The target, an alkaline-shock protein from Alicyclobacillaceae: MATTITSEFGKITIADDVIATAAGMAALDCYGLAGMAPRRAMRDGISTLLNRENPGRGVDVRSTGEGLTVDLSIVVSYGTRIPEVAANLREKVSYTLREIFGIETERINISVQGVKVLGDR

The starting design, an 83-residue minibinder: DSESEKFMLKAERAFKRIKRIVRDLMKLLRALKKQPEGGKVLDEFERKGINVWEIELFPDMTMKVVISPKLPKDIRKLLEAII

This is the structural model for those sequences.
Amino acid sequence: MATTITSEFGKITIADDVIATAAGMAALDCYGLAGMAPRRAMRDGISTLLNRENPGRGVDVRSTGEGLTVDLSIVVSYGTRIPEVAANLREKVSYTLREIFGIETERINISVQGVKVLGDR
Amino acid sequence: DSESEKFMLKAERAFKRIKRIVRDLMKLLRALKKQPEGGKVLDEFERKGINVWEIELFPDMTMKVVISPKLPKDIRKLLEAII
């Protein structure tokens, strides 16, 4: 599972886990984000937030013929406006992947799995 | 966050090194393409869609650089020497 950058006479292949972790780290820097939710989390597992150890596990990376698609599963902080959080996430993740890896993202999908209330663990 | 900055710095450093390797490989390949024998080999690779070089970046930020074994030995060794 890897993303490929084609170049003259060769190619660069980046493990999807590298891209997913970078995207998750970038996302956690955004205001309003309480954490990443595990991909394919069962409903009972939603309360388990990914901390900075494994933020990439809330991210799915898919290569298409037209570019890279990134799926983010997140938990937002109580009292934030979800559309603004989502817009900031898209901008931050897209910028980060372009700046580090030179990868353009075709689409960034955001799934809000829950809301963390002040004082929750 | 120290752990997040540590990962991102490693990623930036690793990909920067990849770009340097590619730059050096491509400089030599462009010179080889101008020569009759090198040009012939490289045109064949382009026509067949065979990669001359491949670089893989792994989750632990290690990389693997492979020069195609289908190249003539002298060309392959020349490219391997600059990585």

The site had two main parts. A target loop carrying Glu8 and Phe9 led into an exposed strand, Gly10 to Ala15, which paired with the binder's first strand through backbone hydrogen bonds. Beside it, the target's helices offered a largely hydrophobic surface, including Val18, Ala22, Met25, Ile100 and Phe101, much of it covered by the binder's first helix.

All structures and outcomes here are computed predictions, not laboratory measurements. Below, residues belong to the binder unless identified as the target's.

## Round 1: Along the first helix

Met8→Gly + Glu12→Arg + Leu29→Phe ranked level with the starting design, which remained the current lead. Glycine gave up methionine's contacts with target Ala22 and Ile100 and only grazed target Met25. The binder shifted, bringing Arg12 and Ala11 against that methionine and Phe15 against target Val18 and Ala22, which may have compensated. Position 29 still met target Phe9.

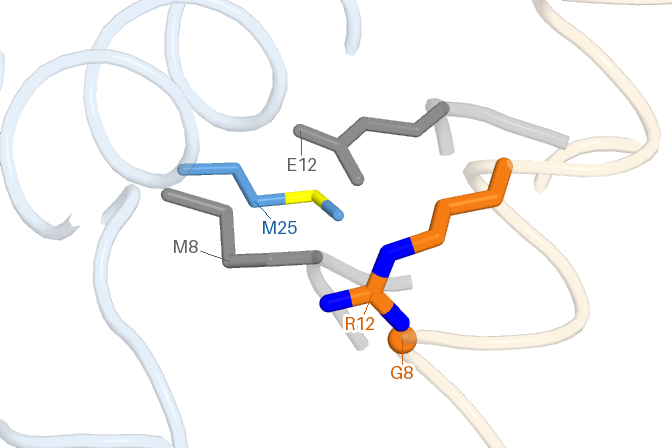
Met8→Gly and Glu12→Arg near target Met25, with the old binder laid onto the new pose, old side chains in gray, new ones in orange and target residues in blue. In every panel, a dashed line is a polar contact in that particular model; the description keeps to bonds found in a majority of the models.

## Round 2: Three aromatic rings

Glu12→Phe + Leu29→Tyr + Leu57→Trp came out far behind in the prediction. Trp57 kept the strand's backbone bonds and reached target Val18, while Tyr29 stayed against target Phe9. However, the pose moved, separating position 12 from target Ile100 and Phe7 from target Ala22 and Met25. The added bulk may have unseated the helix, though no single ring can be blamed.

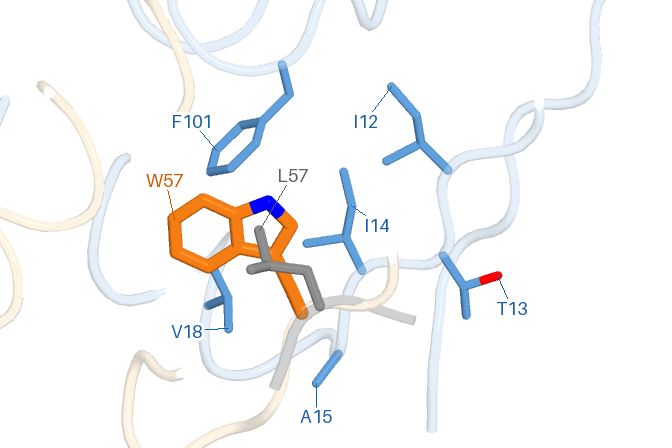
Leu57→Trp beside target Ile12 to Ala15, Val18 and Phe101.

## Round 3: A charge at position 53

Trp53→Glu ranked far lower than the current lead. From the first strand, tryptophan had touched target Ser7 and the whole stretch from Phe9 to Ile12. With glutamate, the binder could no longer be placed reliably on the target. A small charged group probably cannot replace the broad nonpolar cover that a ring provides here.

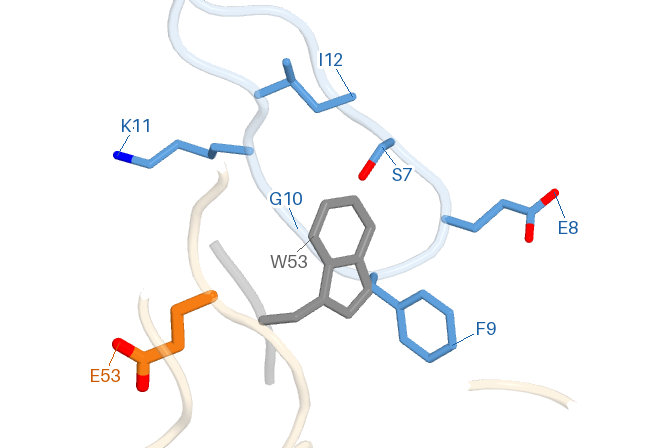
Trp53→Glu with target residues Ser7 to Ile12.

## Round 4: Polar rings and a loop edit

Glu12→His + Phe15→Tyr + Asn51→Val made little difference in silico and was not kept. Tyr15 retained contact with target Ile14 and Phe101 and hydrogen-bonded to the latter's backbone, but left target Ile5 and Ile12. His12 only brushed target Ile100, and Val51 met target Gly10 as asparagine had. Gains and losses apparently balanced.

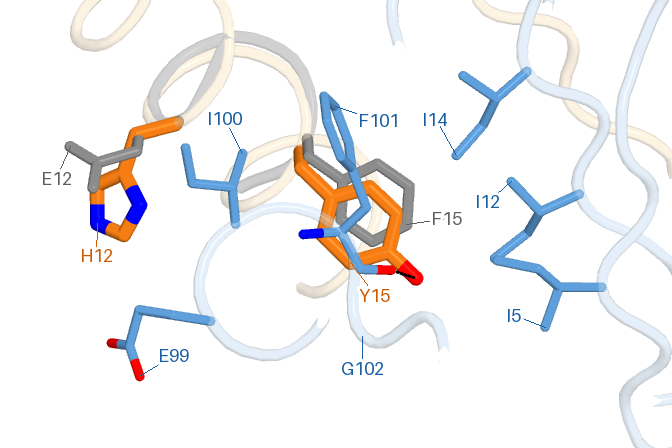
Phe15→Tyr and Glu12→His among target Ile5, Ile12, Ile14 and Glu99 to Gly102.

## Round 5: An isomer at position 18

Ile18→Leu came out ahead in the prediction and became the current lead. Isoleucine had rested against target Ile12, and leucine reached target Phe101 as well. Nearby, Phe15 gained target Val18 and Ala22, while Phe7 left target Thr21, Ala22 and Met25. Leucine branches farther from the backbone and suits helices well, which may have helped it bridge the target's strand and helix.

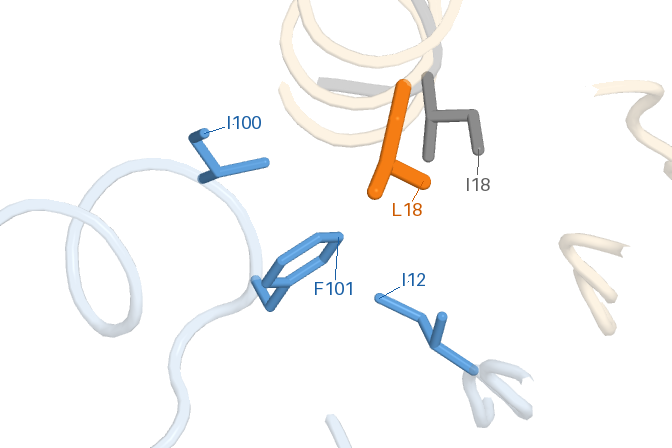
Ile18→Leu near target Ile12, Ile100 and Phe101, with the old binder laid onto the new pose.

## Round 6: Replacing three hydrophobic residues

Phe7→Arg + Ile55→Thr + Phe58→Ala heavily underperformed the new lead in silico. Thr55 preserved the strand pairing but lost isoleucine's contact with target Ile12, and Arg7 left target Asn54. Position 58 was marginal before and after. Leu18 also parted from target Phe101, and Phe15 from target Val18 and Ala22, so poorer hydrophobic packing is a plausible cause.

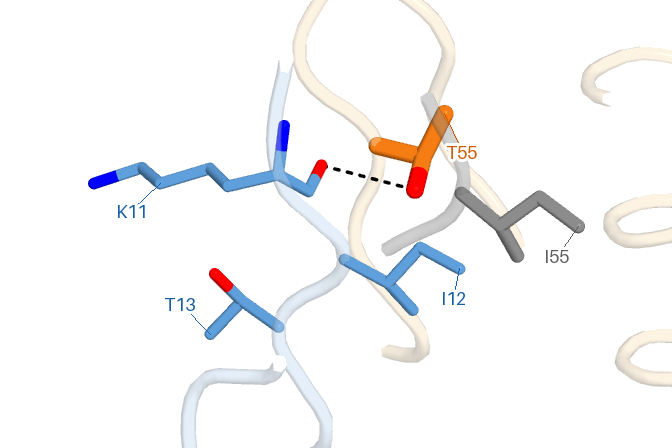
Ile55→Thr opposite target Lys11, Ile12 and Thr13.

## Round 7: Valine at position 15

On its own, Phe15→Val ranked far lower. The phenyl ring had spanned target Val18 and Ala22 on one side and target Ile100 and Phe101 on the other. Valine reached only the latter pair, and Leu18 lost target Phe101 too. This position seems to need reach as well as hydrophobic character.

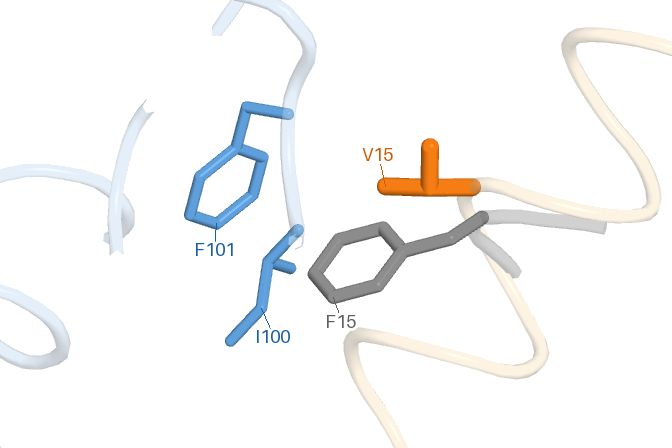
Phe15→Val beside target Ile100 and Phe101, with the old binder laid onto the new pose.

## Round 8: Larger side chains at 1, 15 and 29

With Asp1→Arg + Phe15→Tyr + Leu29→Trp, the design fell far behind in the prediction. Arg1 lost a backbone bond to target Arg52, while Tyr15 hydrogen-bonded to the backbone of target Val18 and Ala22. Trp29 still touched target Phe9, but Lys33 and Leu42 no longer did, and Arg30's salt bridge to target Glu8 broke. Tryptophan may have crowded that loop, though the edits cannot be separated.

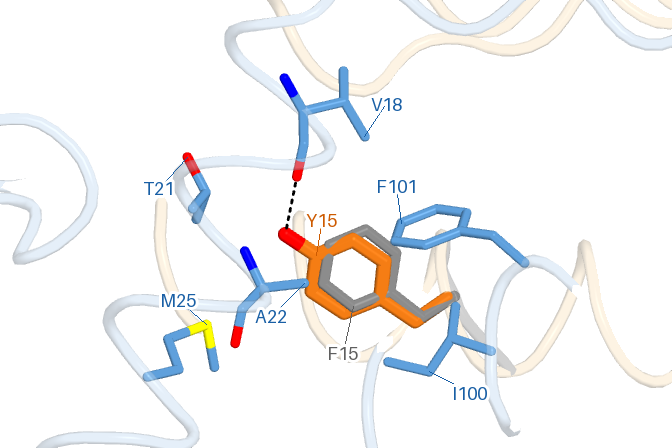
Phe15→Tyr among target Val18, Thr21, Ala22, Met25, Ile100 and Phe101.

## Round 9: Methionine at position 28

Leu28→Met left the ranking essentially unchanged, and the current lead stood. Neither side chain made lasting contact with the target from this spot on the first helix, which probably explains the indifference. Ile55 slipped off target Ile12 at no evident cost.

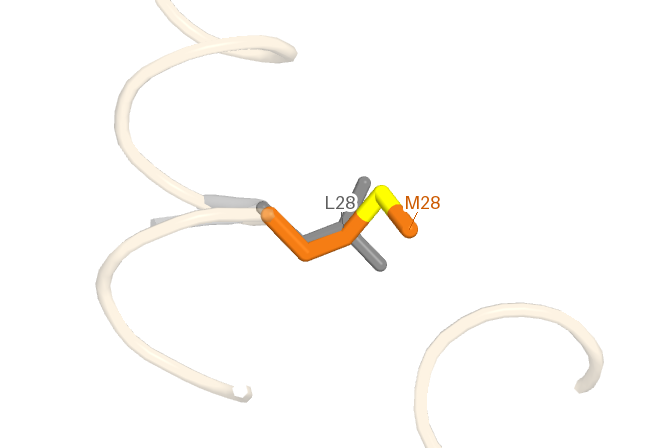
Leu28→Met, with no target residue close enough to be drawn.

## Round 10: Threonine at position 56

Glu56→Thr roughly tied with the current lead in silico and was not adopted. Glutamate had leaned against target Thr13, which the shorter threonine hardly reached. That contact appears dispensable, perhaps because the neighboring Ile55 and Leu57 supplied the backbone pairing.

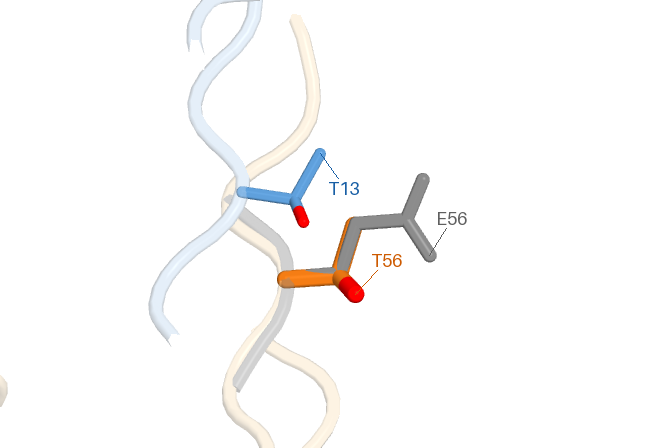
Glu56→Thr next to target Thr13.

## Round 11: One helix edit, two strand edits

Ala11→Pro + Glu54→Asn + Leu57→Ala ranked far lower. Pro11 moved closer to target Thr21 and Met25, Asn54 nearly lost target Lys11, and Ala57 kept leucine's backbone bonds and its contacts with target Ile14 and Val18. These changes hardly explain so large a drop. Proline may have strained the helix, or alanine may have left a gap beside the strand.

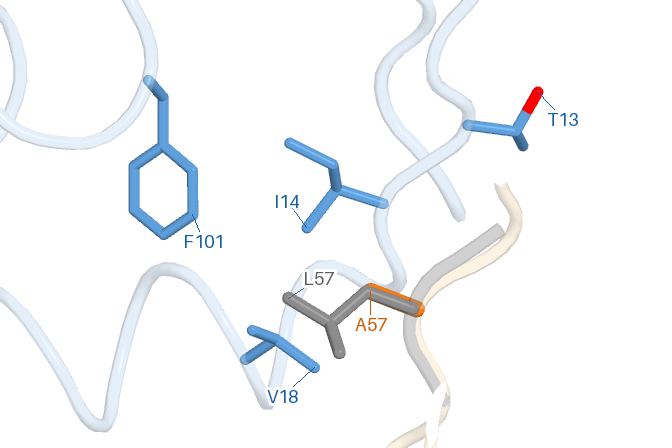
Leu57→Ala near target Thr13, Ile14, Val18 and Phe101.

## Round 12: Histidine at position 30

Arg30→His came out even in the prediction, so arginine stayed. The salt bridge to target Glu8 became a hydrogen bond, and the histidine ring settled against target Phe9 as Lys33 left it. One polar partner for the glutamate seemed about as good as another.

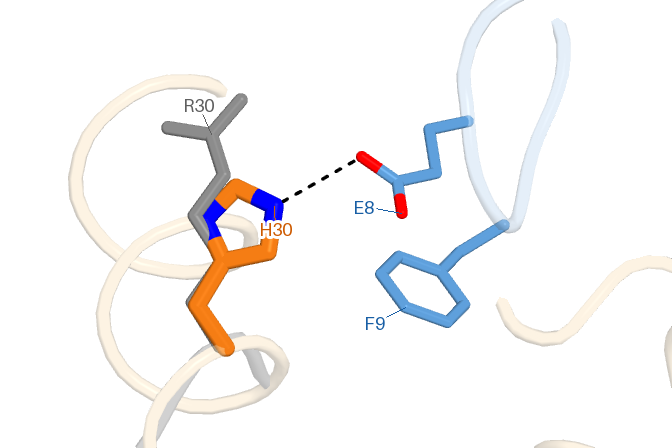
Arg30→His beside target Glu8 and Phe9.

## Round 13: A charge in the loop

Val52→Lys ranked alongside the current lead without replacing it. Like valine, lysine touched target Phe9 and bonded to its backbone, presumably using its long carbon stem as a nonpolar surface. Met26 and Leu42 drew away from that ring and Trp53 lost its backbone bond there, while Arg30 moved in.

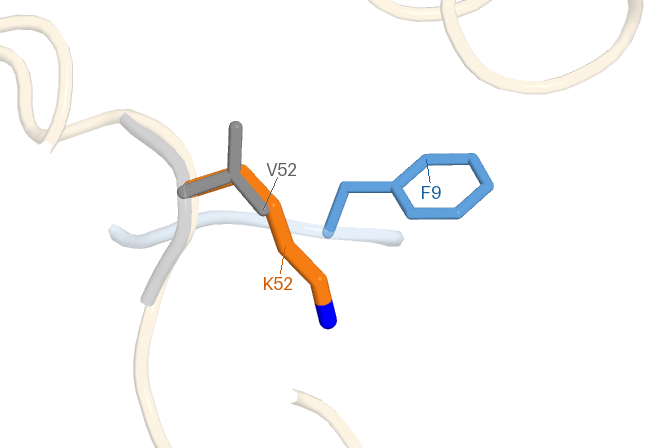
Val52→Lys next to target Phe9.

## Round 14: The helix's opening turns

Glu5→Ile + Phe7→Glu + Ala11→Val underperformed by a wide margin in silico. Phe7 had met target Asn54 and Ala11 had skimmed target Thr21 and Met25, but none of the new residues held a stable contact. Farther along, Lys19 lost target Glu99 and Ile100, suggesting that the edits together disturbed how the helix sat.

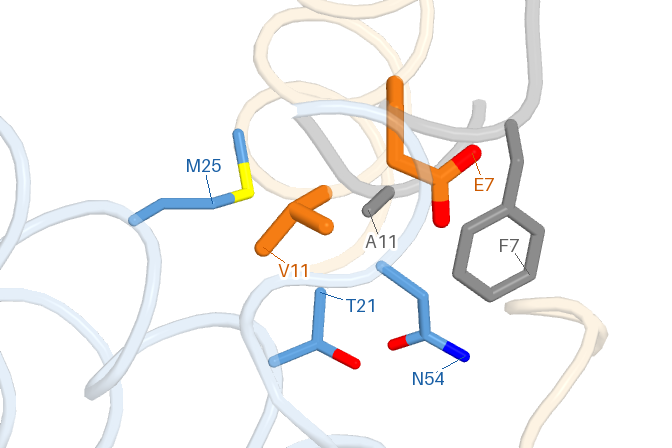
Ala11→Val and Phe7→Glu with target Thr21, Met25 and Asn54.

## Round 15: Three charged positions

Asp1→Ser + Glu12→Leu + Arg30→Lys was a draw in the prediction and was not carried forward. Leu12 found target Met25, while the backbone bond to target Arg52 and the salt bridge to target Glu8 disappeared. Either those polar links mattered little or the new hydrophobic contact offset them.

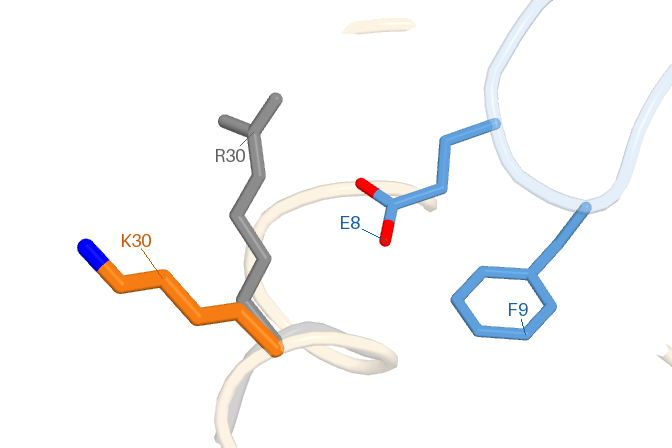
Arg30→Lys near target Glu8 and Phe9.

## Round 16: Tyrosine at position 56

After Glu56→Tyr, the ranking held steady and the current lead remained. Tyrosine lay against target Thr13 just as glutamate had. Together with the earlier threonine, this suggests that position 56 tolerates a range of sizes and needs no charge.

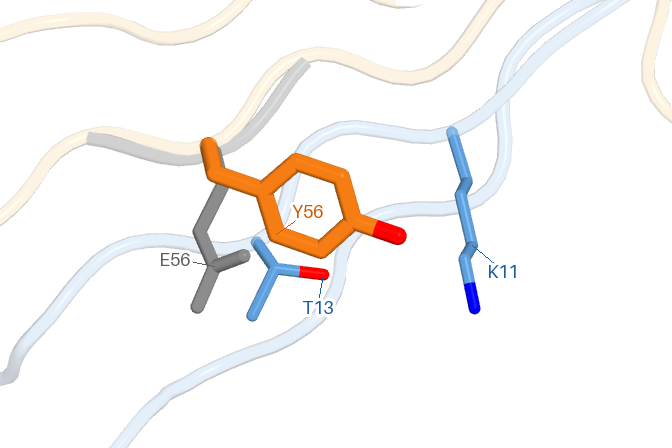
Glu56→Tyr beside target Lys11 and Thr13.

## Round 17: Positions 1, 11 and 33

Asp1→Arg + Ala11→Thr + Lys33→His came out behind in the prediction. Arg1 again lost the bond to target Arg52, Thr11 pressed against target Met25, and His33 kept lysine's contact with target Phe9. The contacts offer no clear cause. Both Arg1 and replacements for Ala11 had appeared in lower-ranked designs before, always with other edits.

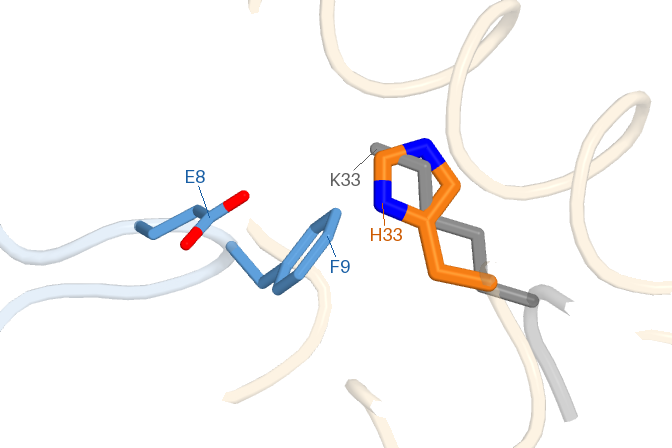
Lys33→His near target Glu8 and Phe9.

## Round 18: Terminus, helix and strand

Asp1→Ser + Lys19→Pro + Trp53→Phe outperformed the current lead in silico and replaced it. Ser1 let go of target Arg52, and Pro19 gave up a salt bridge to target Glu99. Phe53 covered less than tryptophan but kept target Phe9 and Gly10 and the backbone bond to target Lys11. Meanwhile, Glu12 gained target Met25, and Phe15 gained target Thr21 and Met25. A proline bend or the smaller ring may have let the helix settle closer, but neither was tested alone.

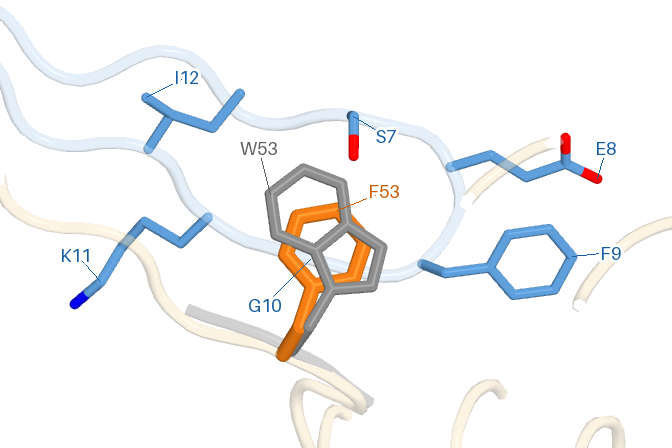
Trp53→Phe with target residues Ser7 to Ile12.

## What this target wants

The best design came from round 18 and ranked far higher than the start, carrying Asp1→Ser + Ile18→Leu + Lys19→Pro + Trp53→Phe.

Its sequence: SSESEKFMLKAERAFKRLPRIVRDLMKLLRALKKQPEGGKVLDEFERKGINVFEIELFPDMTMKVVISPKLPKDIRKLLEAII

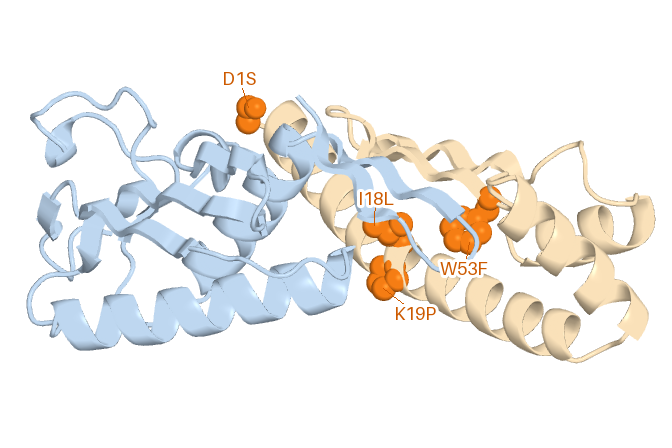
The whole final complex, with the target in pale blue, the binder in pale orange and side chains that differ from the start as orange spheres.

The predictions favor a binder strand that pairs with target Lys11, Thr13 and Ala15 through positions 53, 55 and 57, with an aromatic ring at 53 and medium-sized hydrophobic side chains at the other two. On the helix, they favor a ring at 15 that spans the target's hydrophobic surface, and leucine at 18, the only edit that helped by itself. Met26, Leu29, Leu42 and Val52 give target Phe9 a nonpolar setting. Positions 28, 30, 52 and 56 appear more forgiving.

The clearest things to avoid are glutamate at 53 and a short side chain such as valine at 15. With less certainty, because the edits came in groups, the predictions also discourage arginine at 1, charge at 7, anything larger than alanine at 11, tyrosine or tryptophan at 29, a polar residue at 55 and big size changes at 57. Overall, they favor well-fitted hydrophobic side chains around the paired strand over any particular salt bridge.